# Reading a minibinder interface on a DUF3052 protein, one side chain at a time

The surface this minibinder covers is a patch of β-sheet bordered by loops and short stretches of helix. Proline, valine and leucine give the sheet some nonpolar character, while lysines and arginines make much of the surrounding area positively charged. The target is a DUF3052 domain-containing protein from Cyclobacteriaceae, and the 68-residue binder meets it mainly with two helices and the loop between them.

Target sequence: MDPLLKKLNFKPDMKIRVWNAPTELTPLIQSWQEAGLLAVEGEIPTFMIAFVTCKEEVERVFPEIHQQSPEDELIWLAYPKGSSKKYKASINRDHGWGMLGNLNYEPVRQIAIDEDWSALRFRKTRYIKTMTRKFSAKNQ

Starting binder sequence: SIKFKSEDEEQEYFFLELMSFFRYYGVDPHSPLFDFFLEAYEKSGLTAEELLAKAEPIVAAVGEALRQ

The predicted pose of the binder on its target:
Amino acid sequence: MDPLLKKLNFKPDMKIRVWNAPTELTPLIQSWQEAGLLAVEGEIPTFMIAFVTCKEEVERVFPEIHQQSPEDELIWLAYPKGSSKKYKASINRDHGWGMLGNLNYEPVRQIAIDEDWSALRFRKTRYIKTMTRKFSAKNQ
Amino acid sequence: SIKFKSEDEEQEYFFLELMSFFRYYGVDPHSPLFDFFLEAYEKSGLTAEELLAKAEPIVAAVGEALRQ
Repeated sequence: MDPLLKKLNFKPDMKIRVWNAPTELTPLIQSWQEAGLLAVEGEIPTFMIAFVTCKEEVERVFPEIHQQSPEDELIWLAYPKGSSKKYKASINRDHGWGMLGNLNYEPVRQIAIDEDWSALRFRKTRYIKTMTRKFSAKNQ
Repeated sequence: SIKFKSEDEEQEYFFLELMSFFRYYGVDPHSPLFDFFLEAYEKSGLTAEELLAKAEPIVAAVGEALRQ
């Protein structure tokens, strides 16, 4: 299994949908397609990853992701690291996710994709068993 | 001690509690200190509870120092 998919908690029975992947990741995404891992037209994905750099991009992509997430699907939002020399971001681990909070999602895990991109997993609050009340995406 | 049904559940607990410490004590959750604790959890073999017990007083002390 591709090491990145293992870090992202991908399971063999899942189907992947990708939004806004940076050009340098095209070979990786193509390898997933060749392995039959991408959701085809009409298929509902169970693993979703979107690449975003600002609040406006989050707000453009997330409604479609939300509509395709009736249960506890794996949802990852990737954003540029502060150390990235290629990309600038106006969002980070703690800022820019207000729309997701208003839809009752909270960030629950972070991983590094590569030197330029971090990814946050978001999960619906009804599936989070140990939710601390000091933190909420709604205030972002 | 807390019992988790899966490693994924424990990882989620760790992240959520760590975020809450930073916000509660007024330390920027985007700081390199947060990334240090994420990496330490991945590499240390400690349980989430063990690492959080070590992390909380450090975050509290940093927050206090920032207010001075």

Every structure and binding effect described here is computed, not measured. Each design makes one replacement in the reference, meaning the best binder so far, and is compared with it. The starting sequence is the first reference.

## 1. L16→E

With L16→E, in the binder's first helix, computed binding goes down. The leucine rests against target V108, whereas the glutamate variant cannot be placed on the target with confidence. A likely reason is the cost of pressing a charged group against a nonpolar side chain. L16 stays.

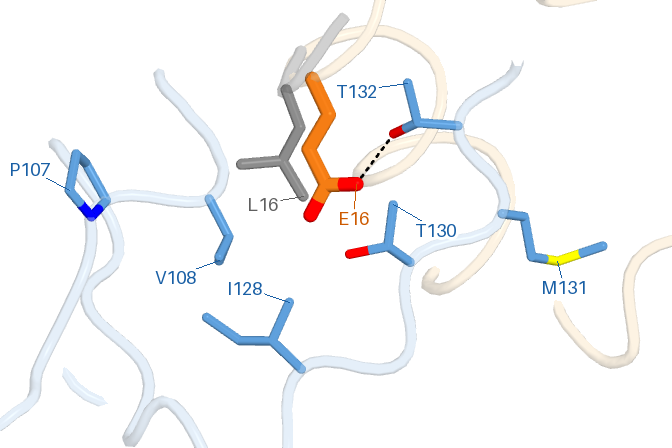
L16→E near target P107, V108 and I128, with the old side chain in gray, the new one in orange and target residues in blue. In every panel, a dashed line is a polar contact in that particular model; the text counts only contacts that most of the models share.

## 2. R23→E

R23→E, farther along the same helix, gives a poorer predicted binder and is dropped. Arginine forms a salt bridge with target D94, while glutamate finds no lasting partner and may be repelled by that aspartate. Elsewhere, binder H30 gains a backbone hydrogen bond to D94, and binder E17 loses its hydrogen bond to target T132.

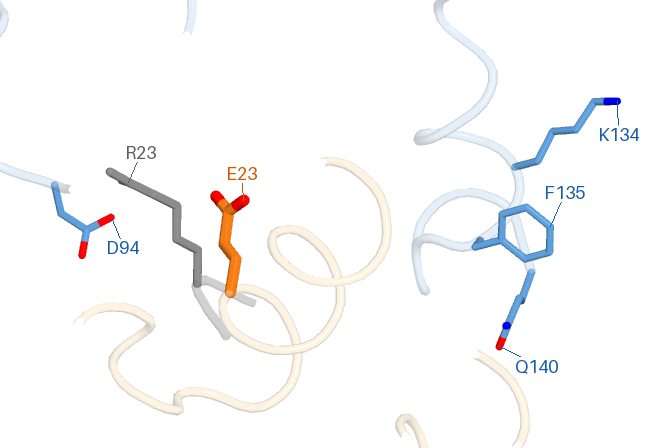
R23→E with target D94, K134 and F135.

## 3. H30→N

The modelled interface improves greatly with H30→N, in the loop between the helices. Histidine lies against target N92 and makes a backbone hydrogen bond to target R93. Asparagine keeps the N92 contact, adds a hydrogen bond to it, and bonds to the target backbone at R93 and D94. Binder E56 also gains a salt bridge with target K138.

A compact polar side chain seems to fit this target loop better than a ring does. This design becomes the reference.

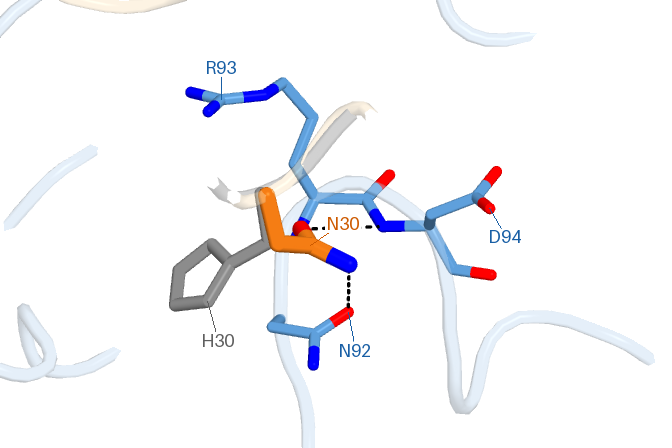
H30→N beside target N92, R93 and D94.

## 4. S20→D

S20→D, in the first helix, leaves computed binding about level. Aspartate keeps serine's contact with target F135 and adds a salt bridge to target R133. Other binder residues gain packing against target M131 and F135, but binder D8 no longer rests on target N9, and the bridge from E56 to target K138 disappears. The gains and losses may cancel, and S20 is retained.

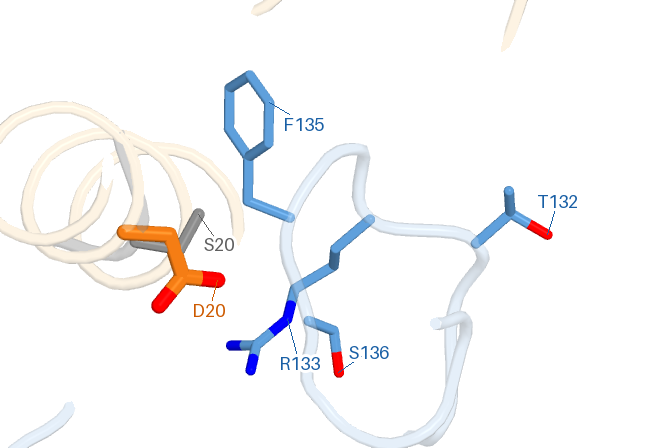
S20→D among target T132, R133 and F135.

## 5. Y24→A

Y24→A comes out roughly even in the prediction, so the reference is unchanged. This first-helix tyrosine only grazes target K138, and alanine has no consistent contact. The ring appears to contribute little here. Binder E56 again loses its bridge to K138 without an evident penalty.

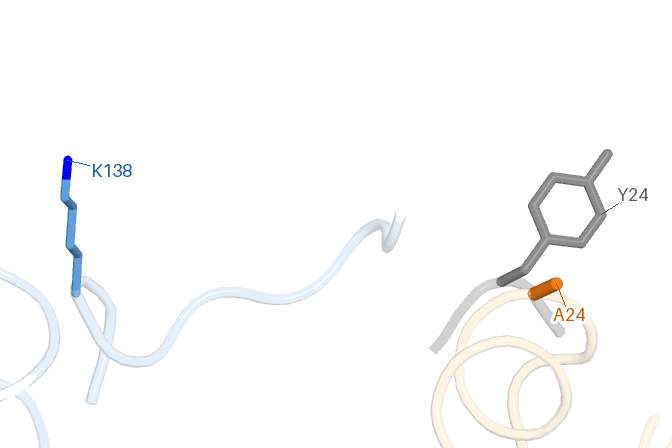
Y24→A next to target K138.

## 6. F15→H

The modelled interface deteriorates sharply with F15→H. From the first helix, phenylalanine nestles among target R93, P107, V108, R109, Q110 and L120. With histidine, no reliable binding arrangement emerges. Its smaller, more polar ring is probably a poor match for a site built from nonpolar groups and the carbon stems of longer side chains. F15 stays.

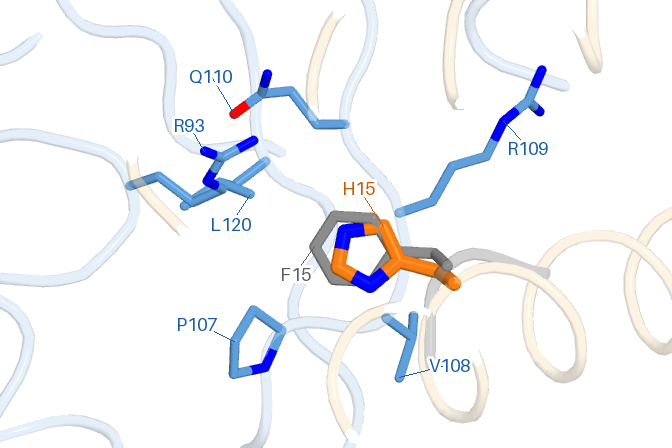
F15→H amid target R93, P107, V108, R109, Q110 and L120.

## 7. N30→S

N30→S makes little difference to predicted binding. Serine still touches target N92 but lacks asparagine's hydrogen bonds to that loop, while binder D35 gains one to target Q110. Since serine does about as well without those bonds, the gain in design 3 may owe more to exchanging histidine for something small than to any particular bond. The reference keeps N30.

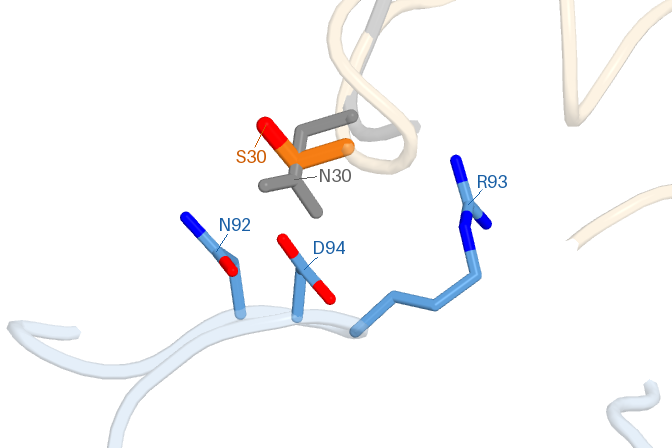
N30→S beside target N92, R93 and D94.

## 8. D8→E

D8→E, early in the first helix, is predicted to stabilize the complex. Both acids lie against target N9 and form a salt bridge with target K11, so the contacts alone do not explain the gain. Glutamate's extra methylene may let it reach the same partners with less strain. E8 joins N30 in the reference.

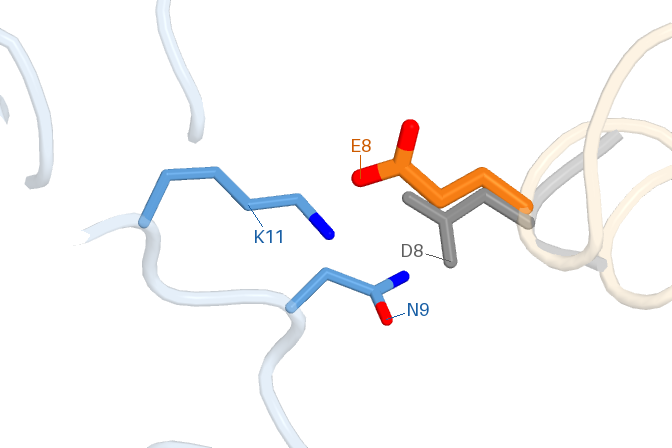
D8→E with target N9 and K11.

## 9. F15→R

F15→R comes out far behind in the prediction and is discarded. Phenylalanine's close fit against the target strand from P107 to Q110, and against R93 and L120, gives way to a complex whose geometry is uncertain. Arginine would bring positive charge close to target R93 and R109. Together with the histidine result, this suggests that the site favors a large nonpolar ring.

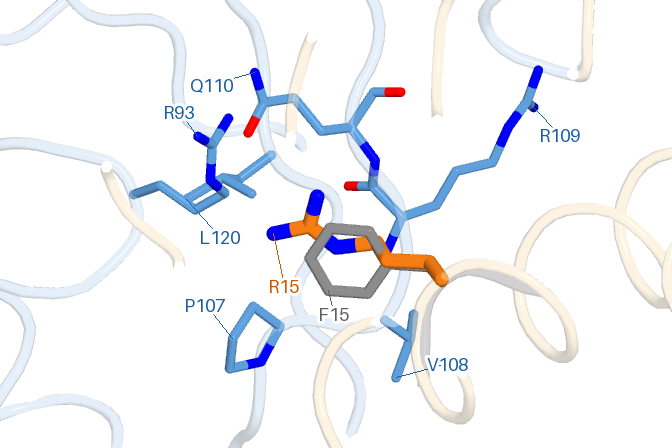
F15→R, with the variant overlaid on the reference pose, among target R93, V108, R109 and L120.

## 10. S20→D

S20→D, now on the reference carrying E8, again has no clear effect on computed binding. Here serine has no persistent target contact, and aspartate pairs with target R133. Binder E9 and E17 pick up contacts with target K129 and R133, respectively, while E8 gains a hydrogen bond to target N9 and loses its bridge to K11. A new salt bridge need not bring a net benefit, and S20 remains.

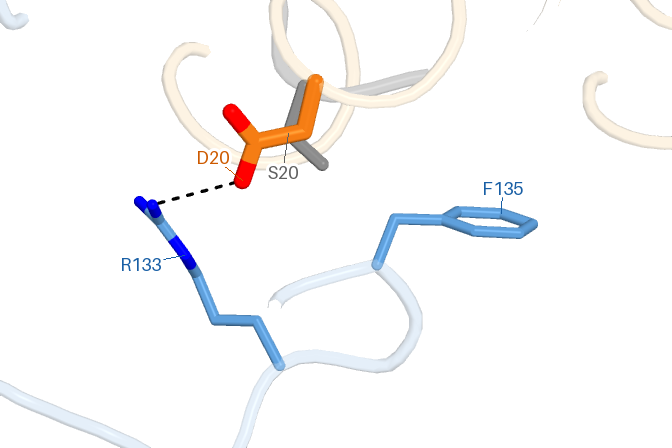
S20→D near target R133 and F135.

## 11. E17→S

The modelled interface holds steady with E17→S, which is not carried forward. Glutamate and serine both merely brush target T132 from the first helix, so there seems to be little to lose. Binder Y13 and F21 gain contacts with target T132 and F135, respectively, to no clear advantage.

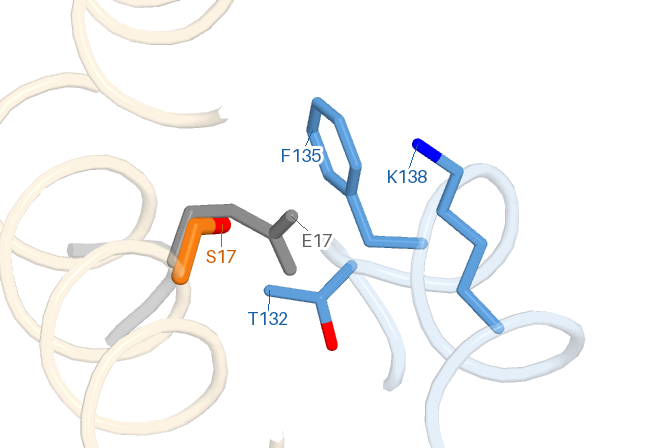
E17→S with target T132, F135 and K138.

## 12. E8→Q

E8→Q is about as good a predicted binder as the reference, which keeps E8. Glutamine stays against target N9 and hydrogen-bonds to it, but gives up the salt bridge with target K11. Glutamine and glutamate have similar lengths, which hints that reach and a suitable polar tip matter more here than negative charge itself.

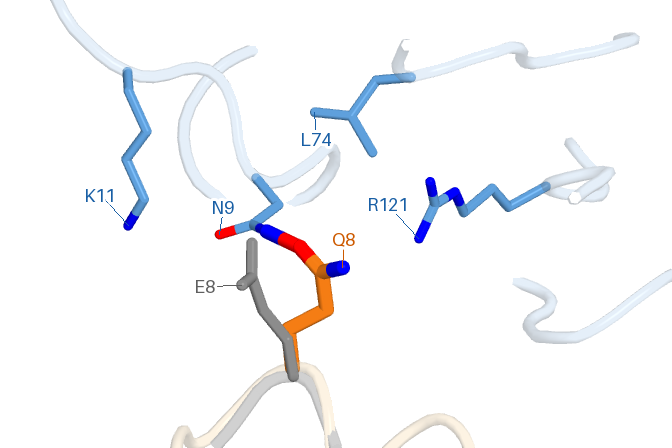
E8→Q near target N9, K11 and R121.

## 13. E17→H

Computed binding hardly moves with E17→H. Where glutamate only skims target T132, histidine settles against T130 and T132 and hydrogen-bonds to the backbone of target M131. The contacts do not reveal why this closer engagement brings no benefit. Position 17 appears tolerant, and the glutamate stays.

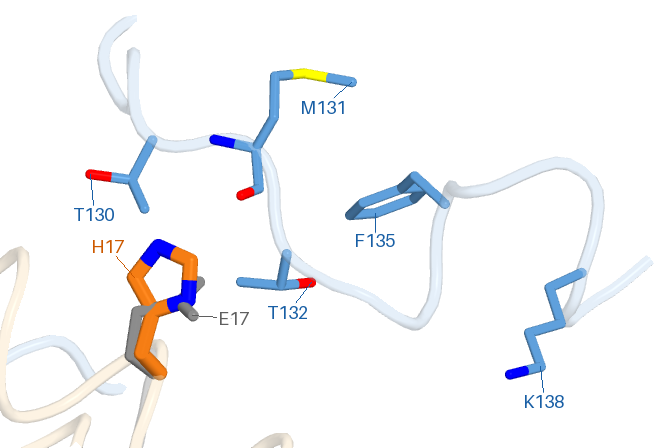
E17→H alongside target T130, M131 and T132.

## 14. P29→V

P29→V, in the binder's connecting loop, comes out ahead in the prediction. Like proline, valine makes a backbone hydrogen bond to target R93 and leans on target D94. The differences lie elsewhere: binder F21 meets target F135 and N30 gains a hydrogen bond to D94, while binder F15 loses contact with R93 and R23 loses its bridge to D94.

Removing proline's ring may let the loop settle more comfortably, though the contacts leave the cause open. The reference now carries E8, V29 and N30.

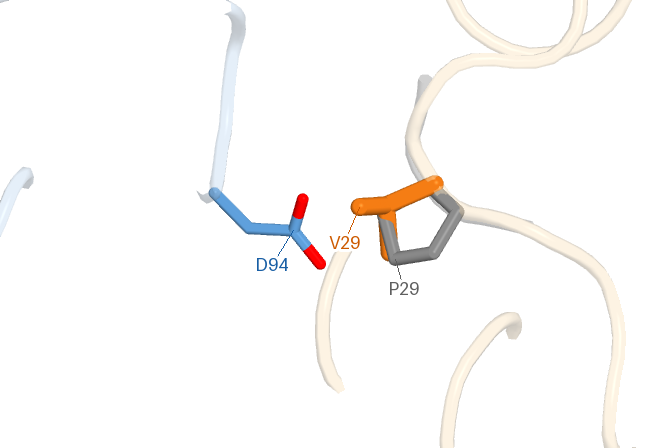
P29→V next to target D94.

## 15. R23→Y

R23→Y is predicted to destabilize the complex severely. Arginine is by now only in glancing contact with target D94, and tyrosine makes a hydrogen bond to it. However, binder F21 loses target F135, and binder E42 loses its salt bridge with target K7. The rigid ring may disturb the wider fit. As glutamate also fell behind, a flexible, positive side chain seems to suit this spot, and R23 stays.

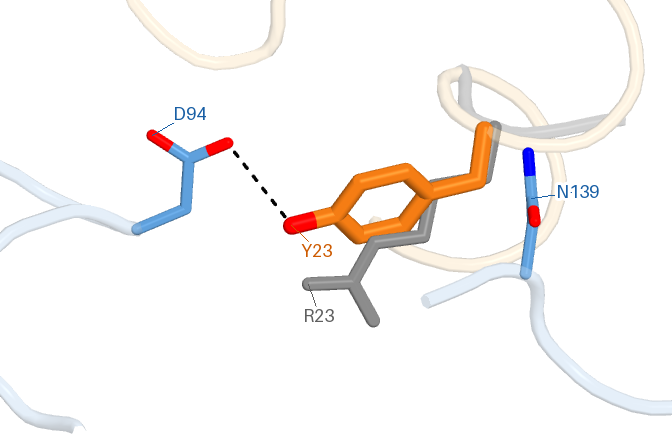
R23→Y with target D94 and N139.

## 16. E8→K

Computed binding goes down steeply with E8→K, so E8 is kept. Lysine holds neither the contact with target N9 nor the bridge to K11, and the binder shifts position. Binder Q11 loses its hold on target R109, and F15 parts from target Q110. With glutamate and neutral glutamine both acceptable here, repulsion from the positive surface around K11 is the likely cause.

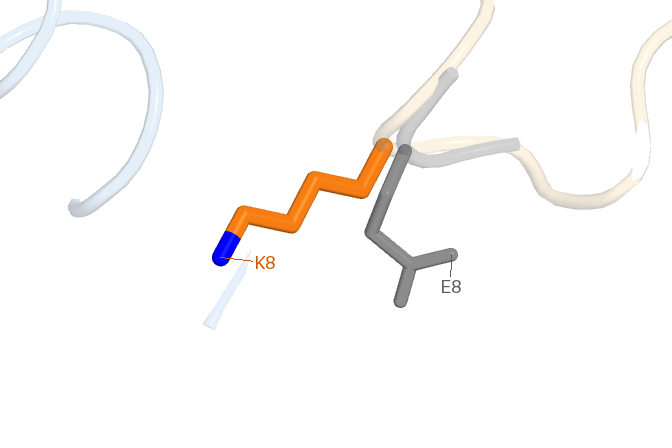
E8→K, with the reference binder overlaid on the variant's pose and no target residue near enough to draw.

## 17. L38→K

L38→K, in the second helix, yields a much poorer predicted binder and is set aside. Leucine sits against target Q110, which lysine scarcely reaches. The binder moves, separating its F21 from target F135 and its E42 from target K7. Lysine probably supplies less nonpolar packing while adding charge near target R93.

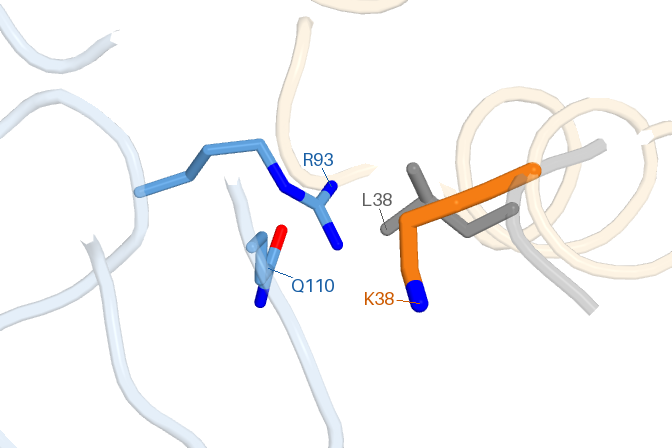
L38→K beside target R93 and Q110.

## 18. K5→Q

The prediction is essentially unchanged by K5→Q, in the loop before the first helix. Lysine sits near the similarly charged target K129, and glutamine makes only slight contact with it. Any repulsion may already be weak, perhaps screened by water. The reference keeps K5.

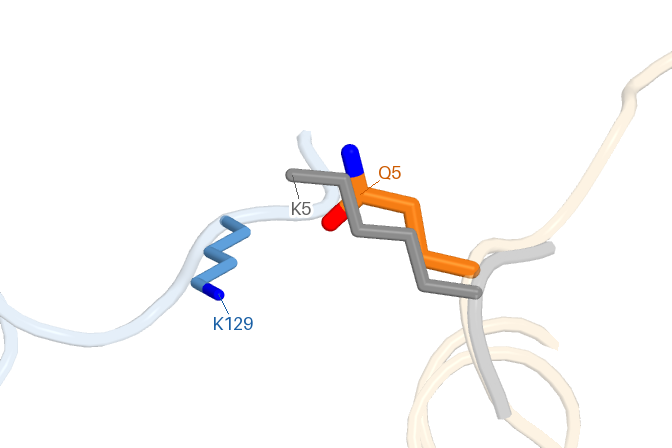
K5→Q near target K129.

## What this target wants from a binder

The best of the series is design 14, which carries D8→E + P29→V + H30→N. It is a far better predicted binder than the start, and its interface is modelled with confidence.

Final binder sequence: SIKFKSEEEEQEYFFLELMSFFRYYGVDVNSPLFDFFLEAYEKSGLTAEELLAKAEPIVAAVGEALRQ

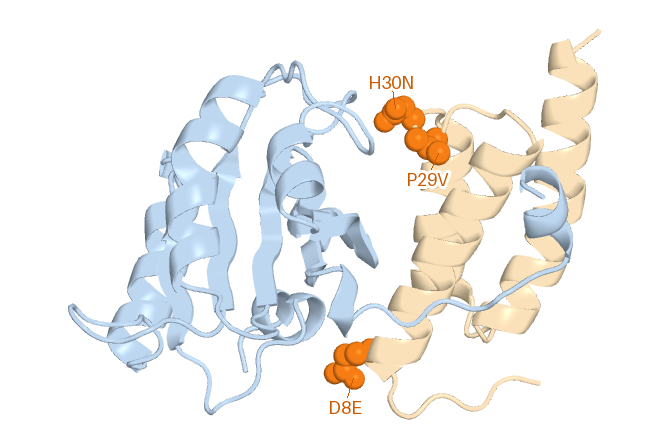
The final complex, with the target in pale blue, the binder in pale orange and the side chains that differ from the start as orange spheres.

The predictions favor a nonpolar center: phenylalanine at binder position 15 against the target sheet, leucine at 16 against V108, and leucine at 38 against Q110. Beside the target's N92–D94 loop, they prefer a small polar residue at binder position 30, either asparagine or serine, and valine over proline at 29. Arginine is the best of the residues tried at 23, even though its salt bridge does not persist.

Around this center, binder acids complement the positive surface. In the final model, E12 pairs with target R121 and R123, D35 with R93, E9 with K129 and E42 with K7, although no replacement tests these positions. Binder position 8 does best with glutamate or glutamine reaching toward target N9. The replacements tried at 5, 17, 20 and 24 change little, even when they add contacts.

The predictions argue against polar or charged replacements in the nonpolar center, lysine at 8, glutamate or tyrosine at 23, and histidine at 30.